The binder covers a surface of a bacterial fluoroacetyl-CoA-specific thioesterase-like domain-containing protein: a helix, a glutamate-rich strand beside it, and a patch of hydrophobic side chains.

Target sequence: MDTLKVGMTHSEEWEVTENLCTTRGDYKVFSTPSMTRFVEMASQSLAAPYLKPGQGQVGVSVNIRHLAPTPIGKKVRADVELTGIDRRRLTFKVKVFDDVEQVGEAEHDRFVIDVDKYIERLRKKIGPPQPGNQRPS

The starting design is an 87-residue minibinder: GKKVFNKFGLTITFAPQYEFIDNKIRKAVFVIIEDKKTGKRFSIIFYLKDGKLVKFPEANSSQKLSKEAEKFILKEAKKILEEYEKQ

All structures, and the binding effects inferred from them, are computed rather than measured. Each trial alters the incumbent, the best design so far, and its changes are kept only where stated.

## Trial 1

Introducing Thr13Leu + Tyr18Lys lowers the binder's predicted affinity. In the incumbent, Thr13 rests on target Pro49, while Tyr18 lies against target Gly54, Gln55 and Val115 and pairs backbones with Gln55. The variant cannot be placed reliably. Losing the aromatic ring is a plausible cause, but the two changes are not separated.

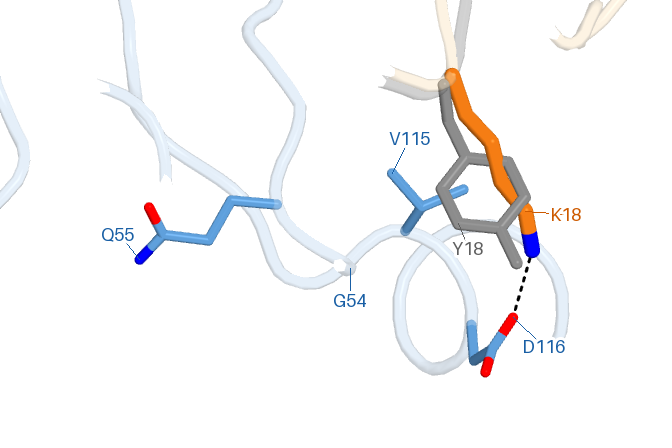
Tyr18Lys, with the old side chain gray, the new one orange, and target Gly54, Gln55 and Val115 blue. In every panel, a dashed line is a polar contact in that particular model; a bond that most other predictions lack is treated as absent in the text.

## Trial 2

With Lys24Glu + Ile32Val + Asn60Tyr, the binder is predicted to bind more loosely. Binder Asn60 hydrogen-bonds to target Thr17 and the Glu15 backbone; tyrosine trades these bonds for packing against target Trp14 and Met41. The shorter Val32 loses target Pro49, and binder position 24 makes no lasting contact either way. Either set of losses could matter.

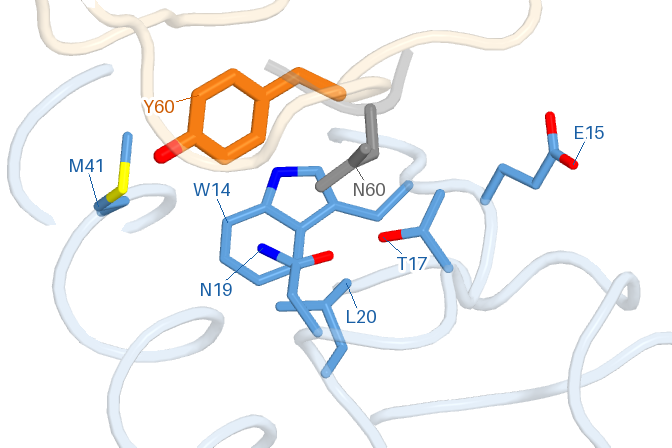
Asn60Tyr near target Trp14, Glu15, Thr17 and Met41.

## Trial 3

The binder with Lys24Asp + Ile32Met + Ser43Asn falls far short of the incumbent in the prediction. Binder Ser43 hydrogen-bonds to target Glu12 and Ser45, and binder Ile32 meets target Pro49. The replacements may fit these sites poorly, but there is no dependable model of their contacts.

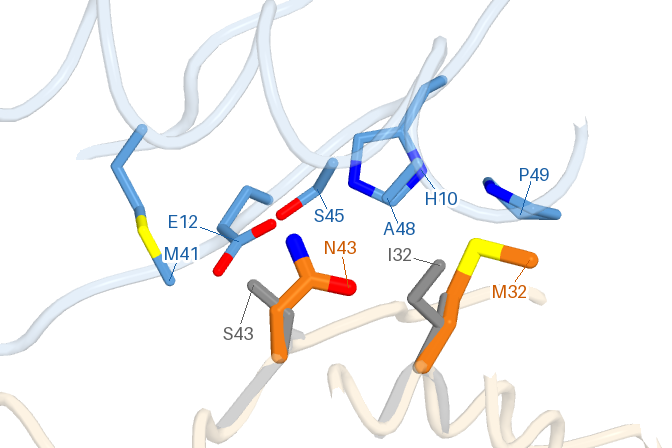
Ser43Asn + Ile32Met laid onto the incumbent's pose, near target Glu12, Ser45 and Pro49.

## Trial 4

Introducing Pro57Glu leaves predicted affinity about level. Glutamate gives up proline's contact with target Met41, and the surrounding binder loop exchanges some hydrogen bonds for others. The proline contact appears dispensable, though the incumbent stays.

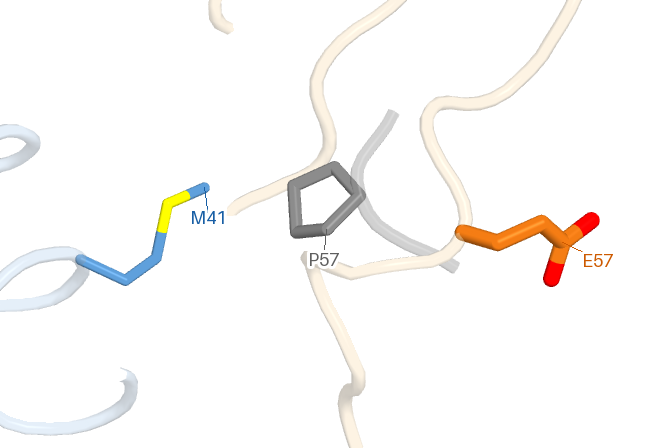
Pro57Glu beside target Met41.

## Trial 5

Once Lys2Tyr + Lys24Glu is in place, modelled binding is looser. Binder Tyr2 still touches target Pro49, but the salt bridge to target Asp2 becomes a hydrogen bond. Losing that charge pair may hurt, as may the charge reversal at binder position 24, despite its lack of steady contact.

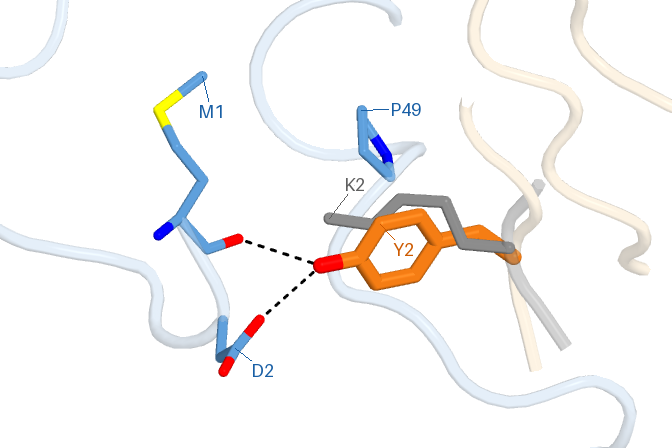
Lys2Tyr beside target Asp2 and Pro49.

## Trial 6

The binder with Ser43Thr is predicted to outbind the incumbent, and the change is kept. Threonine preserves serine's hydrogen bonds to target Glu12 and Ser45 and also reaches target Met41. Its extra methyl group probably adds packing without sacrificing the hydroxyl, and its branched shape generally suits a strand.

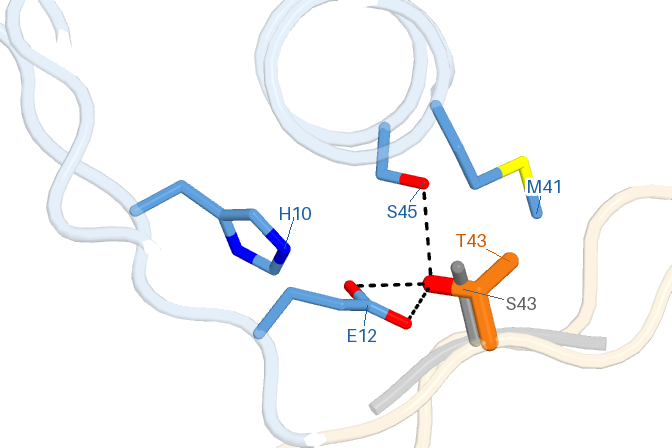
Ser43Thr among target Glu12, Met41 and Ser45.

## Trial 7

Introducing Val29Leu reduces computed affinity. Neither side chain at this strand position holds a contact with the target, yet the binder's Asn60 and Ser62 lose hydrogen bonds to target Glu15 and Glu13, respectively. The effect is presumably indirect, through the binder's own packing.

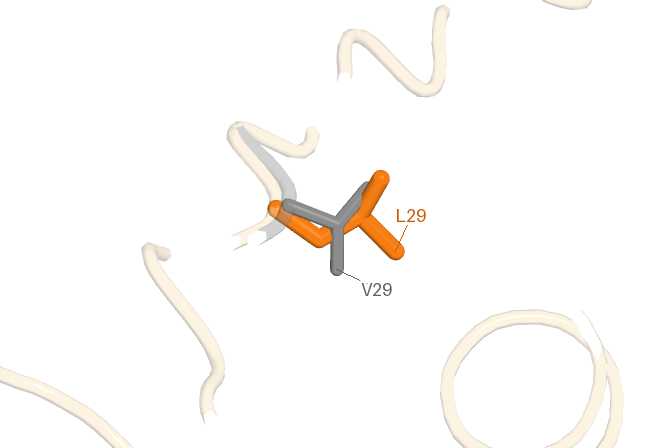
Val29Leu, with no target residue close enough to draw.

## Trial 8

With Pro57Glu added to the Thr43 design, the binder is expected to bind as before. Proline only grazes target Met41 here, and glutamate finds no partner. Binder Glu58 gains a salt bridge to target Arg37, perhaps offset by binder Asn60 losing its backbone bond to target Glu15. The change is set aside.

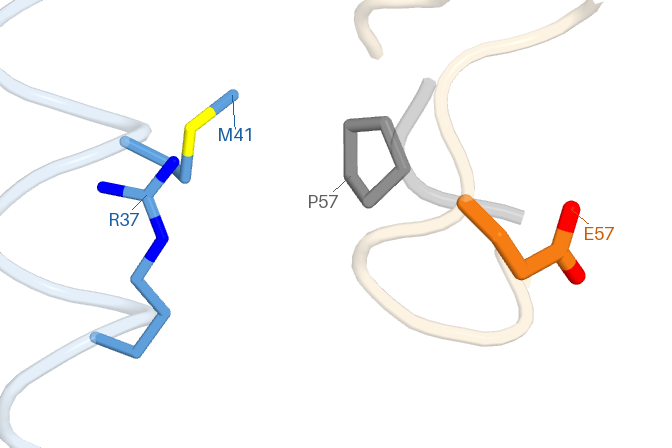
Pro57Glu near target Arg37 and Met41.

## Trial 9

The binder with Gln17Leu + Glu19Asp + Tyr84Phe is predicted to underperform the incumbent by a wide margin. Leu17 still sits on target Ala48 and Leu51 but cannot make glutamine's hydrogen bond to the Ala48 backbone, and neighboring binder Tyr18 loses its backbone pairing with target Gln55. Asp19 retains the bond to target Gln44, while Phe84 loses a light touch on target Pro53 and Gly54. The contacts suggest position 17 as the cause without isolating it.

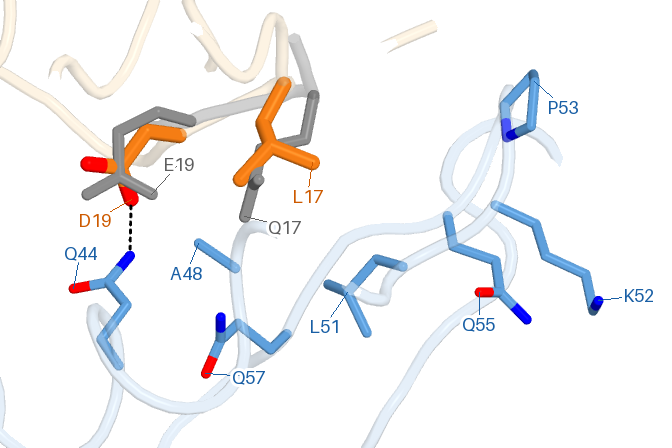
Gln17Leu + Glu19Asp near target Gln44, Ala48, Leu51 and Gln55.

## Trial 10

Introducing Pro57Glu + Ser61Met keeps modelled affinity roughly unchanged, and the incumbent stands. Both loop positions are marginal: Glu57 has no lasting target contact, and Met61 merely brushes target Glu15, as serine does.

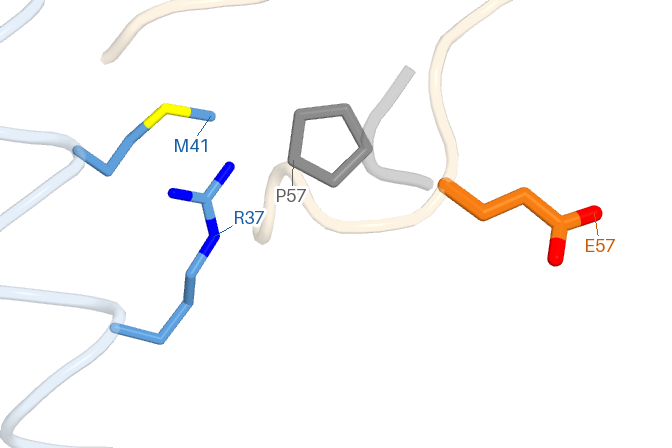
Pro57Glu with target Arg37 and Met41.

## Trial 11

Once Gln17Met + Arg41His + Tyr84Met is made, predicted binding is far looser. The changes remove the binder's Gln17 amide, which bonds to the target Ala48 backbone, and its Arg41 side chain, which bonds to target His10. Binder Tyr84 has only glancing contacts to lose. The variant has no trustworthy placement, so the cause remains open.

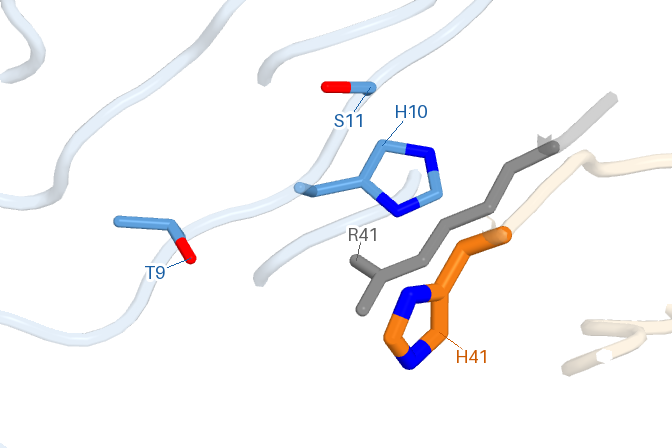
Arg41His beside target Thr9, His10 and Ser11.

## Trial 12

The binder with Arg41Lys + Pro57Glu + Ala59Asn outbinds the incumbent in the prediction, and all three changes carry forward. Where alanine has no steady contact, Asn59 meets target Trp14 and Thr17 and hydrogen-bonds to the Glu15 backbone. Binder Glu58 gains a salt bridge to target Arg37. Lys41 loses the hydrogen bond to target His10 but still rests against it and pairs backbones with target Glu13. Since Pro57Glu alone is neutral, the gain probably requires at least one of the other changes.

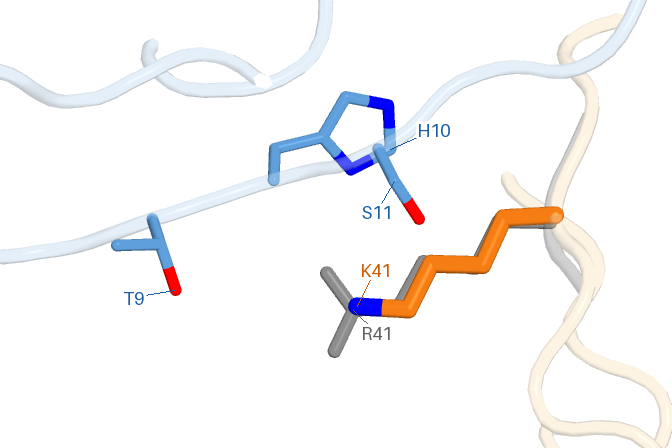
Arg41Lys beside target Thr9, His10 and Ser11.

## Trial 13

Introducing Lys2Arg + Gly39Asn sharply lowers predicted affinity. Arg2 keeps target Pro49 and makes a salt bridge to target Asp2 that this incumbent lacks. Asn39 loses a faint contact with target Ser11, and packing elsewhere on target Ala48 and Arg37 is reduced. These shifts do not readily explain so large a drop.

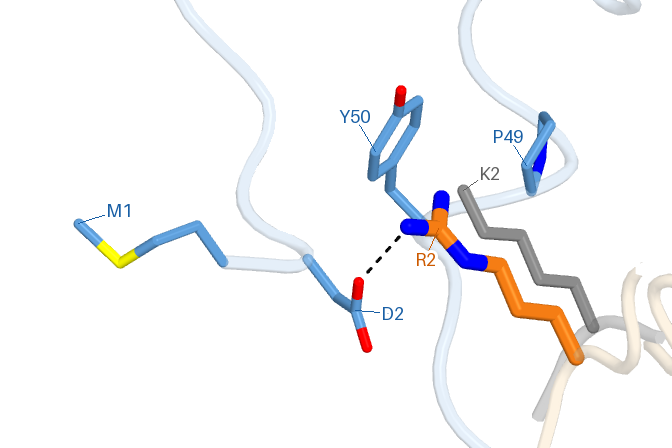
Lys2Arg near target Asp2, Pro49 and Tyr50.

## Trial 14

With Lys2Tyr + Gln17Glu, the binder is expected to bind much more loosely. Tyr2 stays on target Pro49. Glu17 bonds to target Gln44 and Gln57 instead of the Ala48 backbone, consistent with a carboxylate being unable to donate a hydrogen bond. As in trial 9, binder Tyr18 loses its pairing with target Gln55 and binder Phe20 leaves target Ile113, suggesting that Gln17 positions this strand.

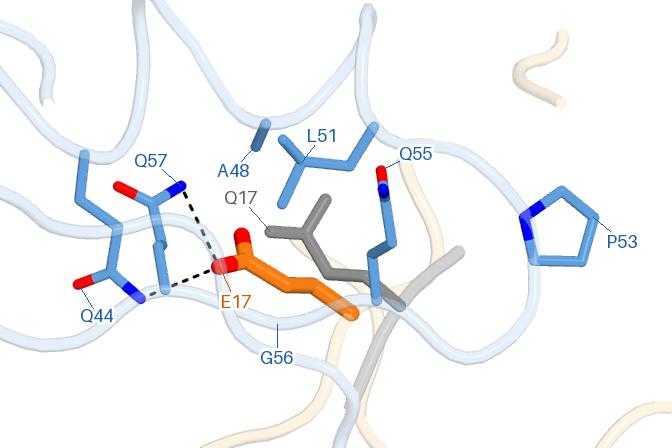
Gln17Glu among target Gln44, Ala48, Leu51 and Gln57.

## Trial 15

The binder with Glu19Asp + Asn59Gly is computed to outbind the incumbent and replaces it. Asp19 holds the bond to target Gln44 with a shorter side chain. Gly59 gives up asparagine's packing but pairs backbones with target Glu15, to which binder Asn60 now also bonds, and binder Ile25 gains target Tyr118. Glycine's flexibility may let the loop settle against the target strand, although neither change is tested alone.

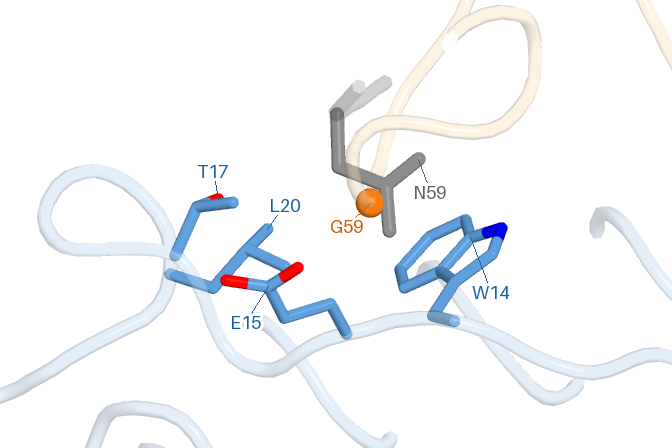
Asn59Gly near target Trp14, Glu15 and Thr17.

## Trial 16

Introducing Lys2Tyr + Glu58Ser greatly lowers modelled affinity. The incumbent's Lys2 and Glu58 form salt bridges with target Asp2 and Arg37, respectively, and both vanish, leaving Ser58 a backbone hydrogen bond to Arg37. Binder Gly59 also loses its pairing with target Glu15. The lost charge pairs and rearranged loop may both contribute.

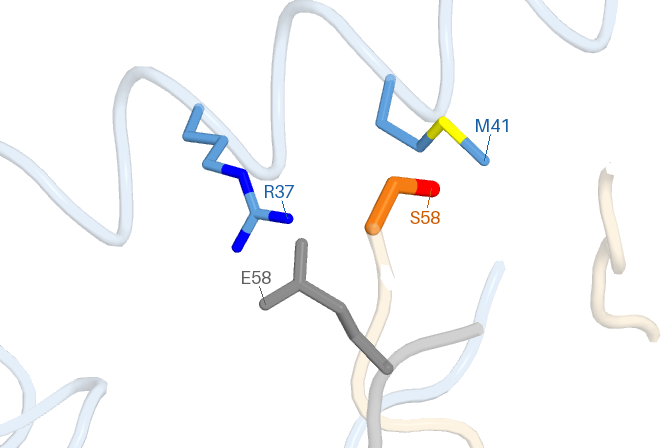
Glu58Ser near target Arg37 and Met41, with the old binder laid onto the new pose.

## Trial 17

Once Lys41Arg + Glu58Ser is in place, predicted binding is looser. Arg41 regains its hydrogen bond to target His10, but Ser58 exchanges the contacts with target Trp14 and Arg37 for packing on target Met41. Binder Gly59 and Asn60 lose bonds to target Glu15, making the loop change the likelier cause.

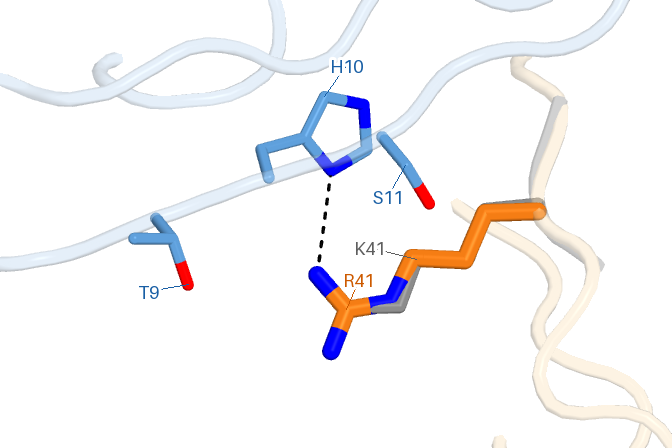
Lys41Arg beside target Thr9, His10 and Ser11.

## Trial 18

The binder with Phe42Leu is predicted to underperform the incumbent. Both side chains only skim the target near its Glu12, but packing elsewhere on target Ser45, Ala48 and Tyr118 is reduced. The phenylalanine may support the shape of the binder's sheet.

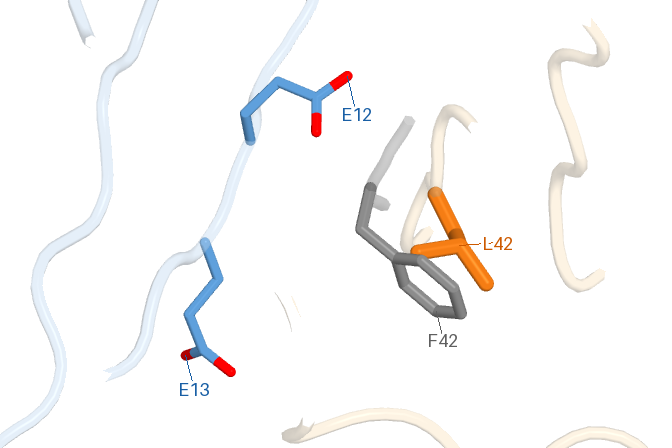
Phe42Leu near target Glu12 and Glu13.

## Trial 19

Introducing Tyr84Trp lowers expected affinity. In this incumbent, Tyr84 on the binder's helix lies against target Pro53 and hydrogen-bonds to its backbone. Tryptophan keeps neither contact, probably because it is bulkier and lacks the hydroxyl.

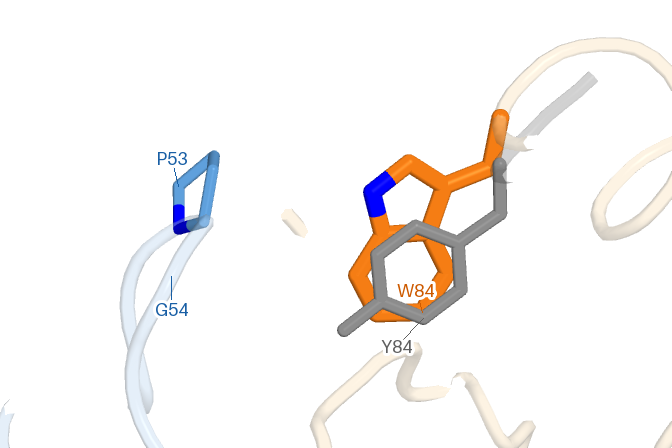
Tyr84Trp near target Pro53 and Gly54.

## What the target wants

The best design comes from trial 15 and is predicted to bind far better than the start. It carries Glu19Asp + Arg41Lys + Ser43Thr + Pro57Glu + Ala59Gly.

Final sequence: GKKVFNKFGLTITFAPQYDFIDNKIRKAVFVIIEDKKTGKKFTIIFYLKDGKLVKFEEGNSSQKLSKEAEKFILKEAKKILEEYEKQ

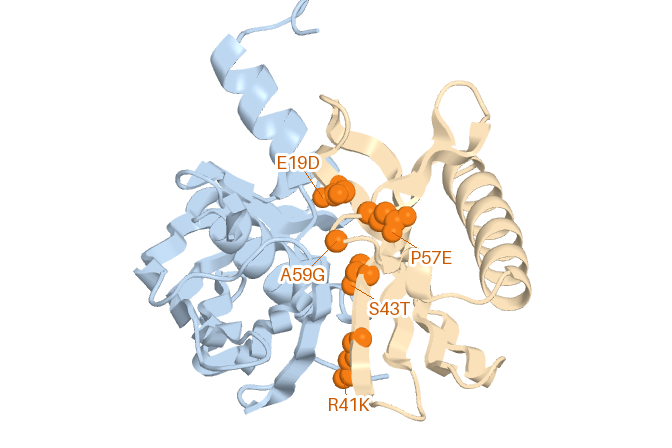
The final complex, with the target pale blue, the binder pale orange, and side chains that differ from the start as orange spheres.

Over the target helix, the predictions favor nonpolar packing combined with well-placed hydrogen bonds. Binder Ala15, Phe30 and Ile32 cover the stretch from target Gln44 to Pro49, and binder Ile45 covers target Met41. Binder position 43 prefers threonine, the only gain traced to a single change. Position 17 appears to need glutamine's amide for the target Ala48 backbone, while either acidic residue at binder position 19 reaches target Gln44. The binder's aromatic Tyr18 and Phe20 occupy the hydrophobic patch, with its Tyr84 against target Pro53.

Along the target's acidic strand, the models favor backbone pairing, from binder Lys41 to target Glu13 and from a flexible Gly59 to target Glu15. They also favor complementary charges: binder Lys2, Lys40 and Glu58 face target Asp2, Glu13 and Arg37, respectively.

The predictions argue against replacing binder Lys2, Gln17 or Glu58, although that evidence comes entirely from combined changes. Single changes disfavor tryptophan at binder position 84 and leucine in place of binder Val29 or Phe42, so a residue with little target contact is not necessarily free to vary.